# Designing a nanobody against a Fibrisoma thioredoxin-like protein

The target is a thioredoxin-like fold domain-containing protein from Fibrisoma.

Target sequence, possibly a single domain: MVELIEFGDFMCPGCRKARQPLLAILSRFDSQVNYRYRHFPNRQQSESWLAAVAVEAARRQGKFWPMYHSLFAQRSLCLDNLSALAVQLGLDVNRFLDDLQDERVYHRIEDDQRAGLLLEVSTTPTLVIDGLRFHGGLTQARLIPLIRQHIRRTTAPVLDTVNRSTGQVHWGDTVQ

Starting nanobody sequence: EVQLVESGGGLVQAGGSLRLSCVASGITVSKAILAWYRQPPGNERDWVATILGRLTEYADSVKGRFTVSRDNAKNTLYLQMNSLEPEDTATYYCWDYRHRIWGQGTLVTVSS

Predicted structure:
């Protein structure tokens, strides 16, 4: 199984532009690719941080992927539209608001950003495919051949090391 | 019984500075979702700033000029307003998001 990690920011124009191409790729490779989203918010943009916090707060109630998709659909972000999203997704809104202030949520985001910095991530989106950074635009034409190559390597004789998991909780089979 | 009491408003010349205070009782400011709003004469209340955990957010019209902060020991929310403009003239309110409680407001008048 090929590990695909995206370092992303919900308010980044590049990440938003890449959503449909990336989701199409994930659908195409389904069970052959293990997709993980890791936070790399622009700390100078309050909405970027708030979006990362909101999706992690939603994860604590088992709604990471619904919130992930909803956040990429927002044109702007404020507390009122996050509360409305929490209602729409069936979250316990009081618990959601508490978790927006929970240091464990903040630490998870900071851990992701630190991991990105150690991998020399400087822009979003950045894809890491089986531990190797992908350079260039996130298009199907560029990514499909590369992912197929990594799938063939993963099915080769077991002389290779398994790439380190980054400690994910995700919805895998509900991305459609 | 949540109460919010604003103070620090007054008359100031354009380019000046002013610090507003919002003293809270019945809630703990360090754990609250708090905001500043303002109501210009004859207009509706406009959002100014929000503090939520480590996050602070500002309306575009005040970004870079206004700073929100907390003093947990005094259970007080502050709004530091710099480079004031006549368009900043308004009654300023603090607001607790979870209890939906407004303070009474404090008037800021910026003379041109």
């Amino acid at each position: 199984m090929v590990e695909l990690i995206e370092f992303g920011d919900f308010m980044c124009p590049g990440c938003r532009k890449a959503r449909q191409p990336l989701l199409a790729i994930l659908s195409r490779f389904d069970s052959q690719v293990n997709y993980r989203y890791r936070h790399f918010p622009n700390r100078q943009q309050s909405e970027s941080w708030l979006a990362a916090v909101a999706v992690e707060a939603a994860r604590r109630q088992g709604k990471f992927w619904p919130m992930y998709h909803s956040l990429f659909a927002q044109r702007s972000l404020c507390l009122d539209n996050l509360s409305a999203l929490a209602v729409q997704l069936g979250l316990d809104v009081n618990r959601f608001l508490d978790d927006l202030q929970d240091e464990r949520v903040y630490h998870r985001i900071e851990d992701d950003q630190r991991a990105g910095l150690l991998l020399e991530v400087s822009t979003t989106p950045t894809l890491v495919i089986d531990g190797l950074r992908f350079h260039g635009g996130l298009t199907q034409a560029r990514l499909i051949p590369l992912i197929r190559q990594h799938i063939r390597r993963t099915t080769a004789p077991v002389l290779d090391t398994v790439n380190r998991s980054t400690g994910q909780v995700h919805w895998g089979d509900t991305v459609q | 019984e949540v109460q919010l009491v604003e103070s620090g408003g007054g008359l100031v010349q354009a380019g000046g500075s002013l610090r507003l205070s919002c003293v809270a009782s019945g809630i703990t400011v360090s754990k609250a979702i708090l905001a500043w709003y303002r109501q210009p004469p004859g207009n509706e209340r406009d959002w100014v700033a929000t503090i939520l955990g480590r996050l602070t957010e500002y309306a575009d019209s005040v970004k870079g000029r206004f700073t929100v902060s907390r003093d947990n020991a005094k259970n007080t929310l502050y709004l530091q307003m710099n480079s004031l403009e006549p368009e900043d003239t308004a009654t300023y309110y603090c607001w607790d998001y979870r209890h939906r409680i407004w303070g009474q407001g404090t008037l800021v008048t910026v003379s041109s």

All structures and binding outcomes here are predicted by computer, and none is measured.

## p.Arg98Lys

Can lysine stand in for arginine at position 98, in the binder's CDR3? The design ranks worse than the start. Arg98 forms a salt bridge with target Asp98, while the lysine version cannot be placed reliably. The charge is unchanged, so arginine's reach or broad guanidinium group may matter.

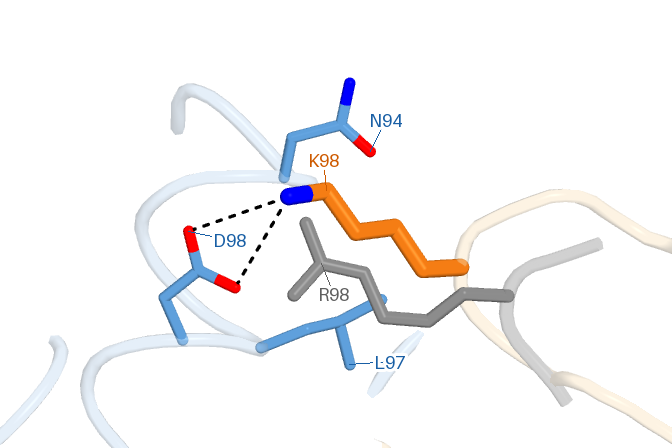
The p.Arg98Lys change, with the old side chain gray, the new one orange, and target Asn94, Leu97 and Asp98 blue. Only one of the repeated predictions is pictured each time, with dashes for its possible hydrogen bonds; only those that persist from model to model count as bonds in the text.

## p.Leu52Phe

What happens when Leu52 in the binder's CDR2 becomes phenylalanine? Binding is less likely, by the model. Leucine rests against target Leu100 and Gln101. The variant has no dependable pose, so contacts cannot explain the drop.

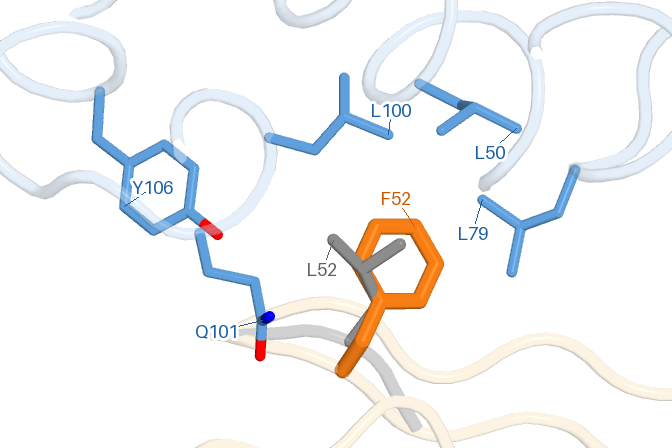
The p.Leu52Phe change beside target Leu50, Leu79, Leu100 and Gln101.

## p.Gly53Asn

How does the binder fare with asparagine replacing Gly53 in CDR2? It ranks lower. Glycine only grazes target Gln101 and Tyr106, and with asparagine the binder's placement becomes uncertain. A short polar amide may gain too little here to repay the cost of shedding water.

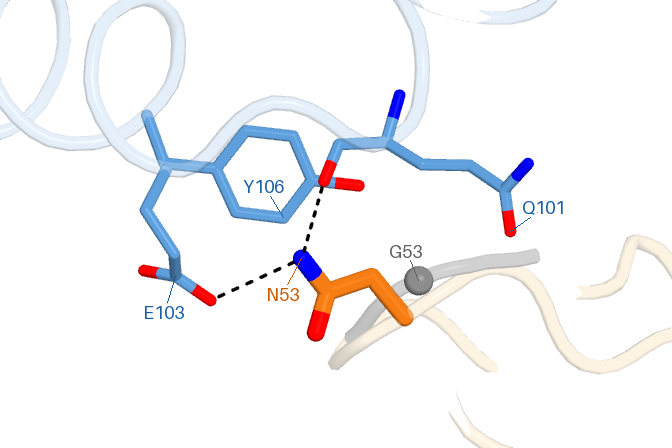
The p.Gly53Asn change near target Gln101, Glu103 and Tyr106.

## p.Tyr97Leu

What does exchanging the binder's CDR3 Tyr97 for leucine do? The design ranks far worse. Tyrosine lies against target Leu79 and Leu97 and hydrogen-bonds to target Ser83. Leucine has neither ring nor hydroxyl, and no clear pose emerges, suggesting that the starting interface cannot spare both.

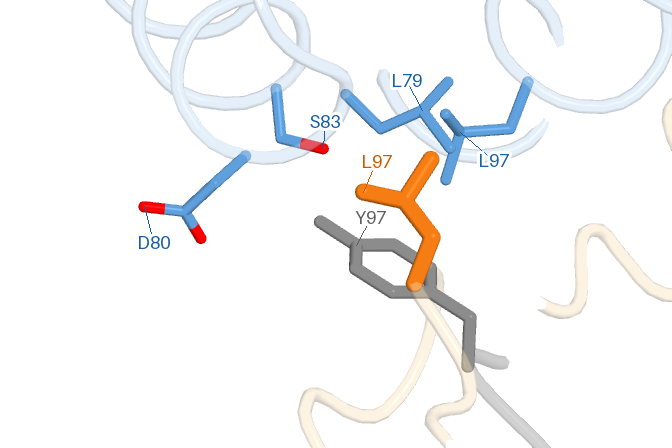
The p.Tyr97Leu change among target Leu79, Asp80, Ser83 and Leu97.

## p.Leu52Trp + p.Leu55His

What if CDR2 takes tryptophan at 52 and histidine at 55? By the model, this design is much less likely to bind. Binder Leu52 meets target Leu100 and Gln101, and binder Leu55 covers target Ser46, Trp49 and Leu50. The variant cannot be positioned with confidence. Bulk at 52, polarity at 55, or both could be responsible.

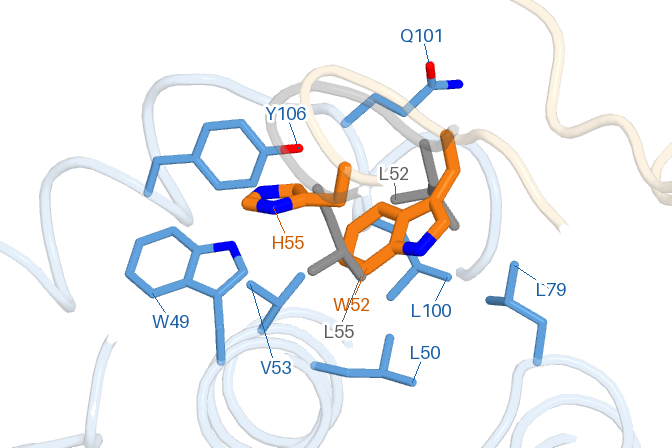
The p.Leu52Trp + p.Leu55His changes near target Trp49, Leu50, Leu100 and Gln101.

## p.Arg98His

How does histidine compare with the binder's Arg98 in CDR3? It ranks far lower, leaving the start as the running best. No trustworthy pose is found. Histidine is shorter and mostly uncharged at neutral pH, so it probably cannot replace the salt bridge to target Asp98.

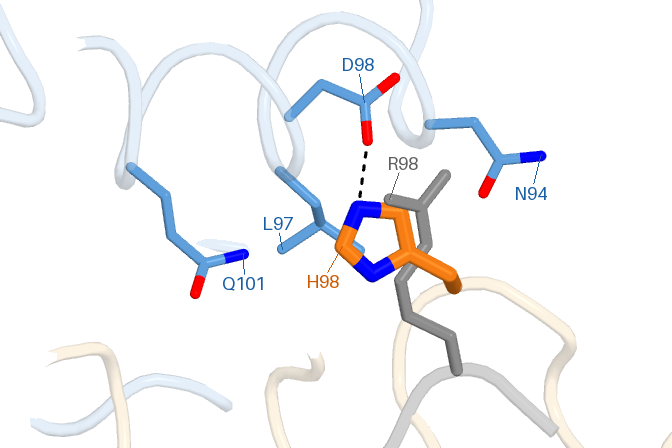
The p.Arg98His change beside target Asn94, Leu97, Asp98 and Gln101.

## p.Glu57Asn + p.Tyr97Phe

What comes of pairing asparagine at CDR2 position 57 with phenylalanine at CDR3 position 97? The design ranks better and becomes the running best.

Binder Asn57 keeps glutamate's contact with target Ser46 and adds a hydrogen bond to it. Binder Phe97 gives up the bond to target Ser83 but still meets target Leu79 and Leu97. Elsewhere, binder Leu52 gains a backbone hydrogen bond to target Tyr106, and binder Leu55 trades target Ser46 for Tyr106. Neither change can be credited alone.

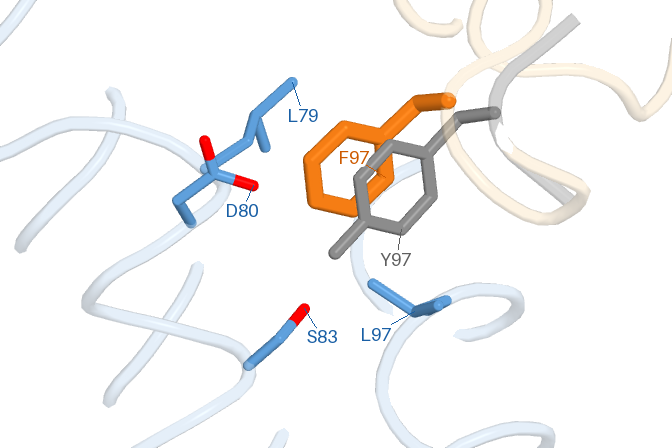
The p.Tyr97Phe change among target Leu79, Asp80, Ser83 and Leu97.

## p.Leu52Tyr

Does tyrosine suit position 52 in CDR2? The result ranks far worse than the running best. Leu52 now touches target Leu79, Leu100 and Gln101, besides its backbone bond to Tyr106. The variant's pose is unresolved, but a hydroxyl-tipped ring may be too long or too polar for this leucine-rich patch.

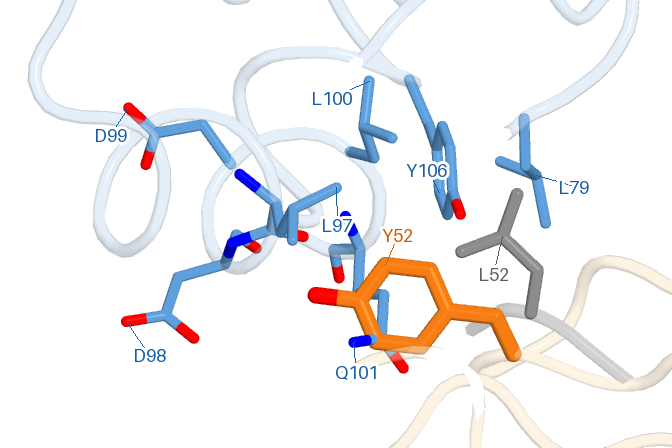
The p.Leu52Tyr variant laid onto the earlier pose, near target Leu79, Leu100, Gln101 and Tyr106.

## p.Gly53Tyr

And what about tyrosine next door, replacing the binder's Gly53? This design ranks higher and is carried forward. Glycine at this stage makes a backbone hydrogen bond to target Gln101, whereas tyrosine spreads across target Gln101, Glu103 and Tyr106.

Binder Leu52 loses its backbone bond to target Tyr106, and binder Arg54 loses its salt bridge and packing with target Glu103. The ring's broad surface, which asparagine lacks, seems to outweigh those losses.

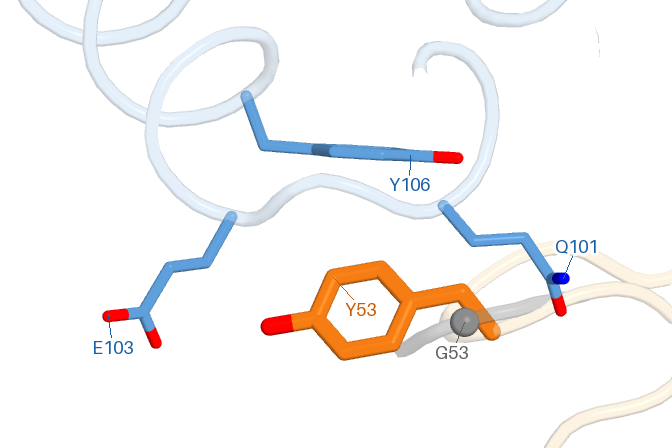
The p.Gly53Tyr change beside target Gln101, Glu103 and Tyr106.

## p.Leu55Phe + p.Arg98Asp

How do phenylalanine at CDR2 position 55 and aspartate at CDR3 position 98 fare together? They rank far lower, and the binder adopts a different pose.

Leu55 contacts target Trp49, Leu50 and Tyr106, but Phe55 lands on target Gly131, Leu132 and Arg133. The bridge to target Asp98 disappears, and the new aspartate pairs with target Arg36 and Arg38. Charge repulsion at the original site is plausible, though the two changes cannot be separated.

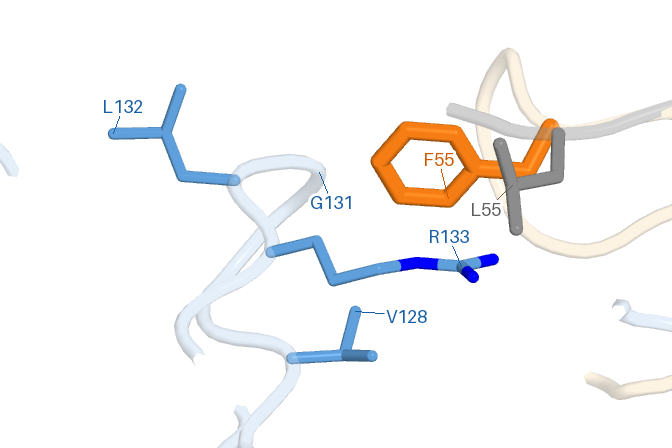
The p.Leu55Phe change, with the old binder laid onto the new pose near target Gly131, Leu132 and Arg133.

## p.Asn57Leu

What follows when the binder's CDR2 Asn57 becomes leucine? The model finds binding more likely, making this the running best. Leucine forfeits the hydrogen bond to target Ser46, yet still touches that residue and also reaches target Glu47 and Leu50. Wider nonpolar contact appears to be worth more than the bond.

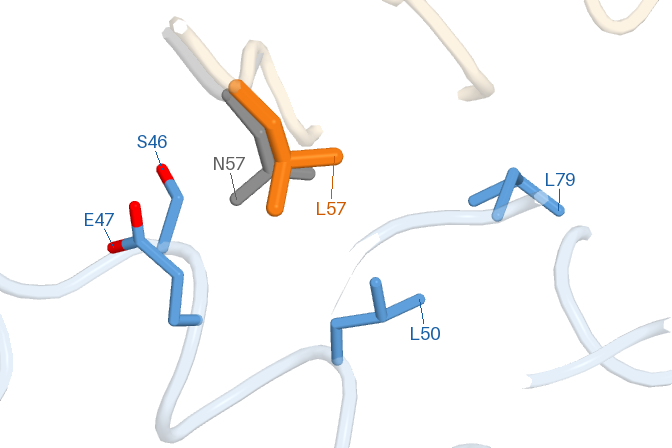
The p.Asn57Leu change near target Ser46, Glu47, Leu50 and Leu79.

## p.Leu55Lys

Can lysine take the place of the binder's Leu55 in CDR2? The design ranks much worse. Lysine retains target Trp49 and Tyr106 but loses Leu50, and binder Thr56 loses its backbone bond to target Ser46. A charge probably sits poorly on this hydrophobic patch, and a new salt bridge from binder Arg100 to target Asp80 does not compensate.

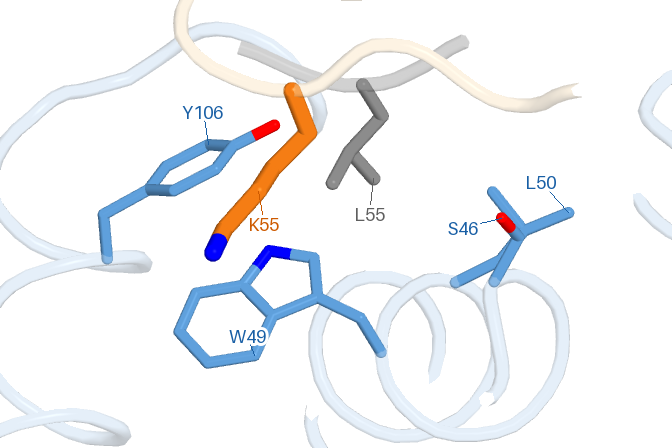
The p.Leu55Lys change among target Ser46, Trp49, Leu50 and Tyr106.

## p.Tyr58Arg

What does arginine do in place of the binder's CDR2 Tyr58? The design ranks about the same, and the change is not kept. Tyrosine merely brushes target Glu47, and arginine finds no lasting partner, as might be expected at the edge of an interface.

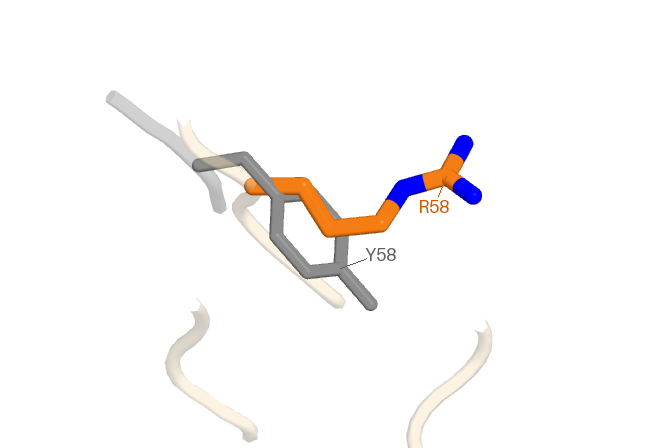
The p.Tyr58Arg change, with no target residue close enough to draw.

## p.Phe97Leu

How does leucine fare at CDR3 position 97 when it replaces phenylalanine? It ranks roughly level, so Phe97 stays. Phenylalanine now contacts target Leu79 and Asp80, while leucine contacts target Leu79 and Leu97. The same leucine is very costly in the starting design, so the remodelled CDR2 may have made this position more forgiving.

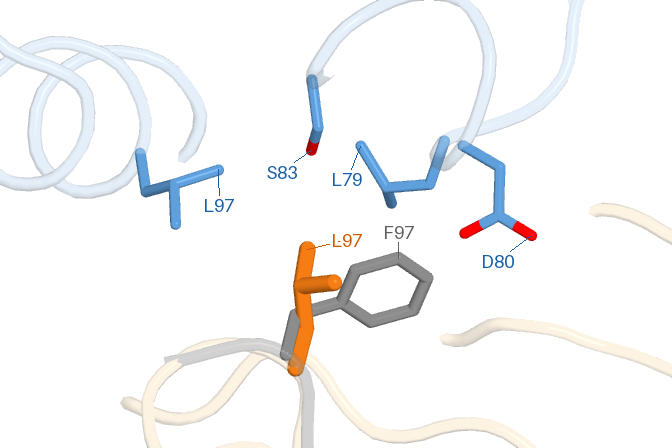
The p.Phe97Leu change beside target Leu79, Asp80, Ser83 and Leu97.

## p.Leu52Phe

What does phenylalanine at CDR2 position 52 do in the current binder? It ranks better and joins the running best. Leu52 at this point lies against only target Leu100, whereas the ring reaches target Leu50, Leu79, Leu100 and Gln101.

The identical change ranks worse in the starting design. The intervening changes at binder positions 53, 57 and 97 may seat the loop so that the ring fits.

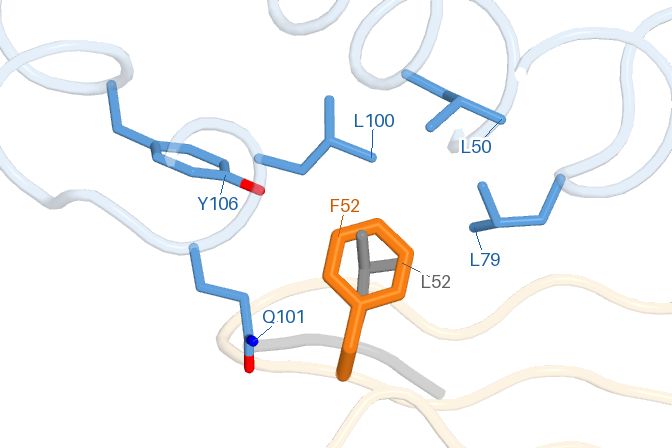
The p.Leu52Phe change among target Leu50, Leu79, Leu100 and Gln101.

## p.Ile33Lys

What if the binder's Ile33, in CDR1, becomes lysine? Binding is far less likely, by the model. Isoleucine nestles against target Leu97 and Gln101. No reliable pose is found with lysine, whose flexible, charged side chain may be a poor substitute in that packing.

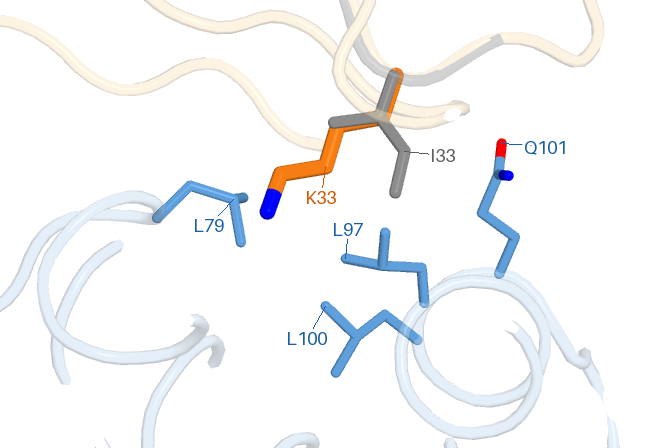
The p.Ile33Lys variant laid onto the earlier pose, near target Leu79, Leu97, Leu100 and Gln101.

## p.Leu57His

How does histidine compare with the binder's Leu57 in CDR2? It ranks far lower. Leucine covers target Ser46, Glu47 and Leu50, while histidine meets target Gln44, Gln45 and Ser46 and hydrogen-bonds to the backbone of target Arg43.

The pose shifts, breaking hydrogen bonds from binder Lys31 to target Gln101 and from binder Tyr37 to target Asp80. The contacts gained apparently do not repay that disruption.

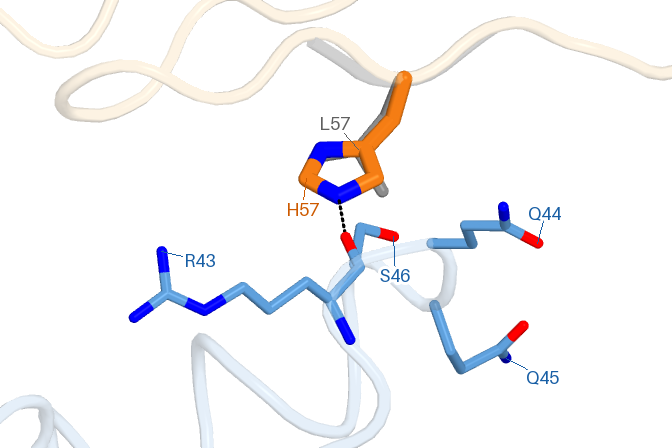
The p.Leu57His change, with the old binder laid onto the new pose near target Arg43, Gln44, Gln45 and Ser46.

## p.Ile33Thr

Can threonine substitute for the binder's Ile33 in CDR1? The design ranks far worse, so isoleucine remains. Threonine touches target Leu79 instead of Leu97 and Gln101, and binder Arg98 loses contact with target Asn94. Together with the lysine result, this suggests that position 33 needs nonpolar bulk.

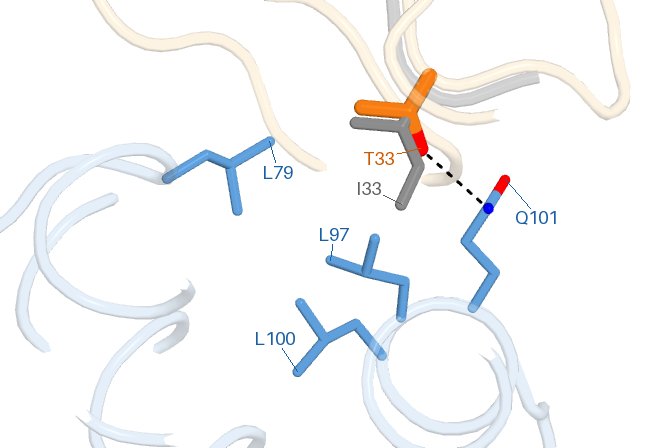
The p.Ile33Thr change near target Leu79, Leu97, Leu100 and Gln101.

## p.Leu52Phe + p.Gly53Tyr + p.Glu57Leu + p.Tyr97Phe

The best design overall carries these four changes. It ranks far higher than the start, and its interface is predicted with confidence.

Final sequence: EVQLVESGGGLVQAGGSLRLSCVASGITVSKAILAWYRQPPGNERDWVATIFYRLTLYADSVKGRFTVSRDNAKNTLYLQMNSLEPEDTATYYCWDFRHRIWGQGTLVTVSS

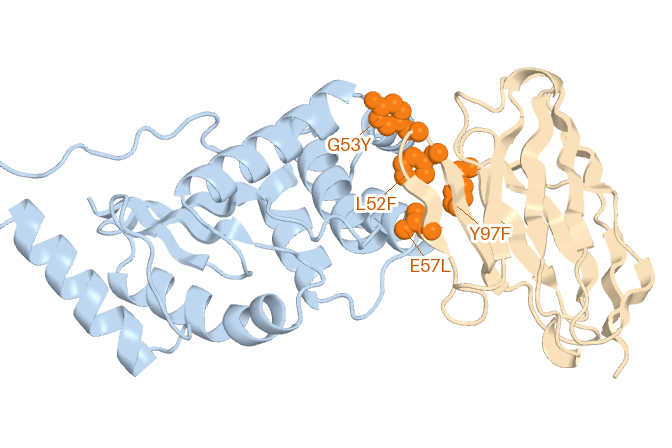
The final complex, with the target pale blue, the binder pale orange, and side chains that differ from the start as orange spheres.

What does this target want from a binder? The predictions favor a largely hydrophobic and aromatic CDR2 laid across its helices. Binder Phe52 fills the patch around target Leu50, Leu79 and Leu100, though it helps only in the later background. Binder Tyr53 covers target Gln101, Glu103 and Tyr106, and the binder's leucines at 55 and 57 share target Leu50. Outside CDR2, the predictions favor isoleucine at 33 against target Leu97, and a hydrophobic residue at 97 against target Leu79, where leucine matches phenylalanine once Tyr53 and Leu57 are present.

Polar contacts surround this core. Arginine is preferred at binder position 98, opposite target Asp98, even over lysine. Binder Arg54 and Lys63 pair with target Glu110 and Glu47, respectively, and binder Lys31, Tyr37 and Thr56 supply hydrogen bonds, although none of these five positions is varied.

The predictions argue against lysine or threonine at 33, tyrosine at 52, asparagine at 53, lysine at 55 and histidine at 57. Overall, they favor nonpolar side chains over the target's leucines, with charges placed where an opposite charge can meet them.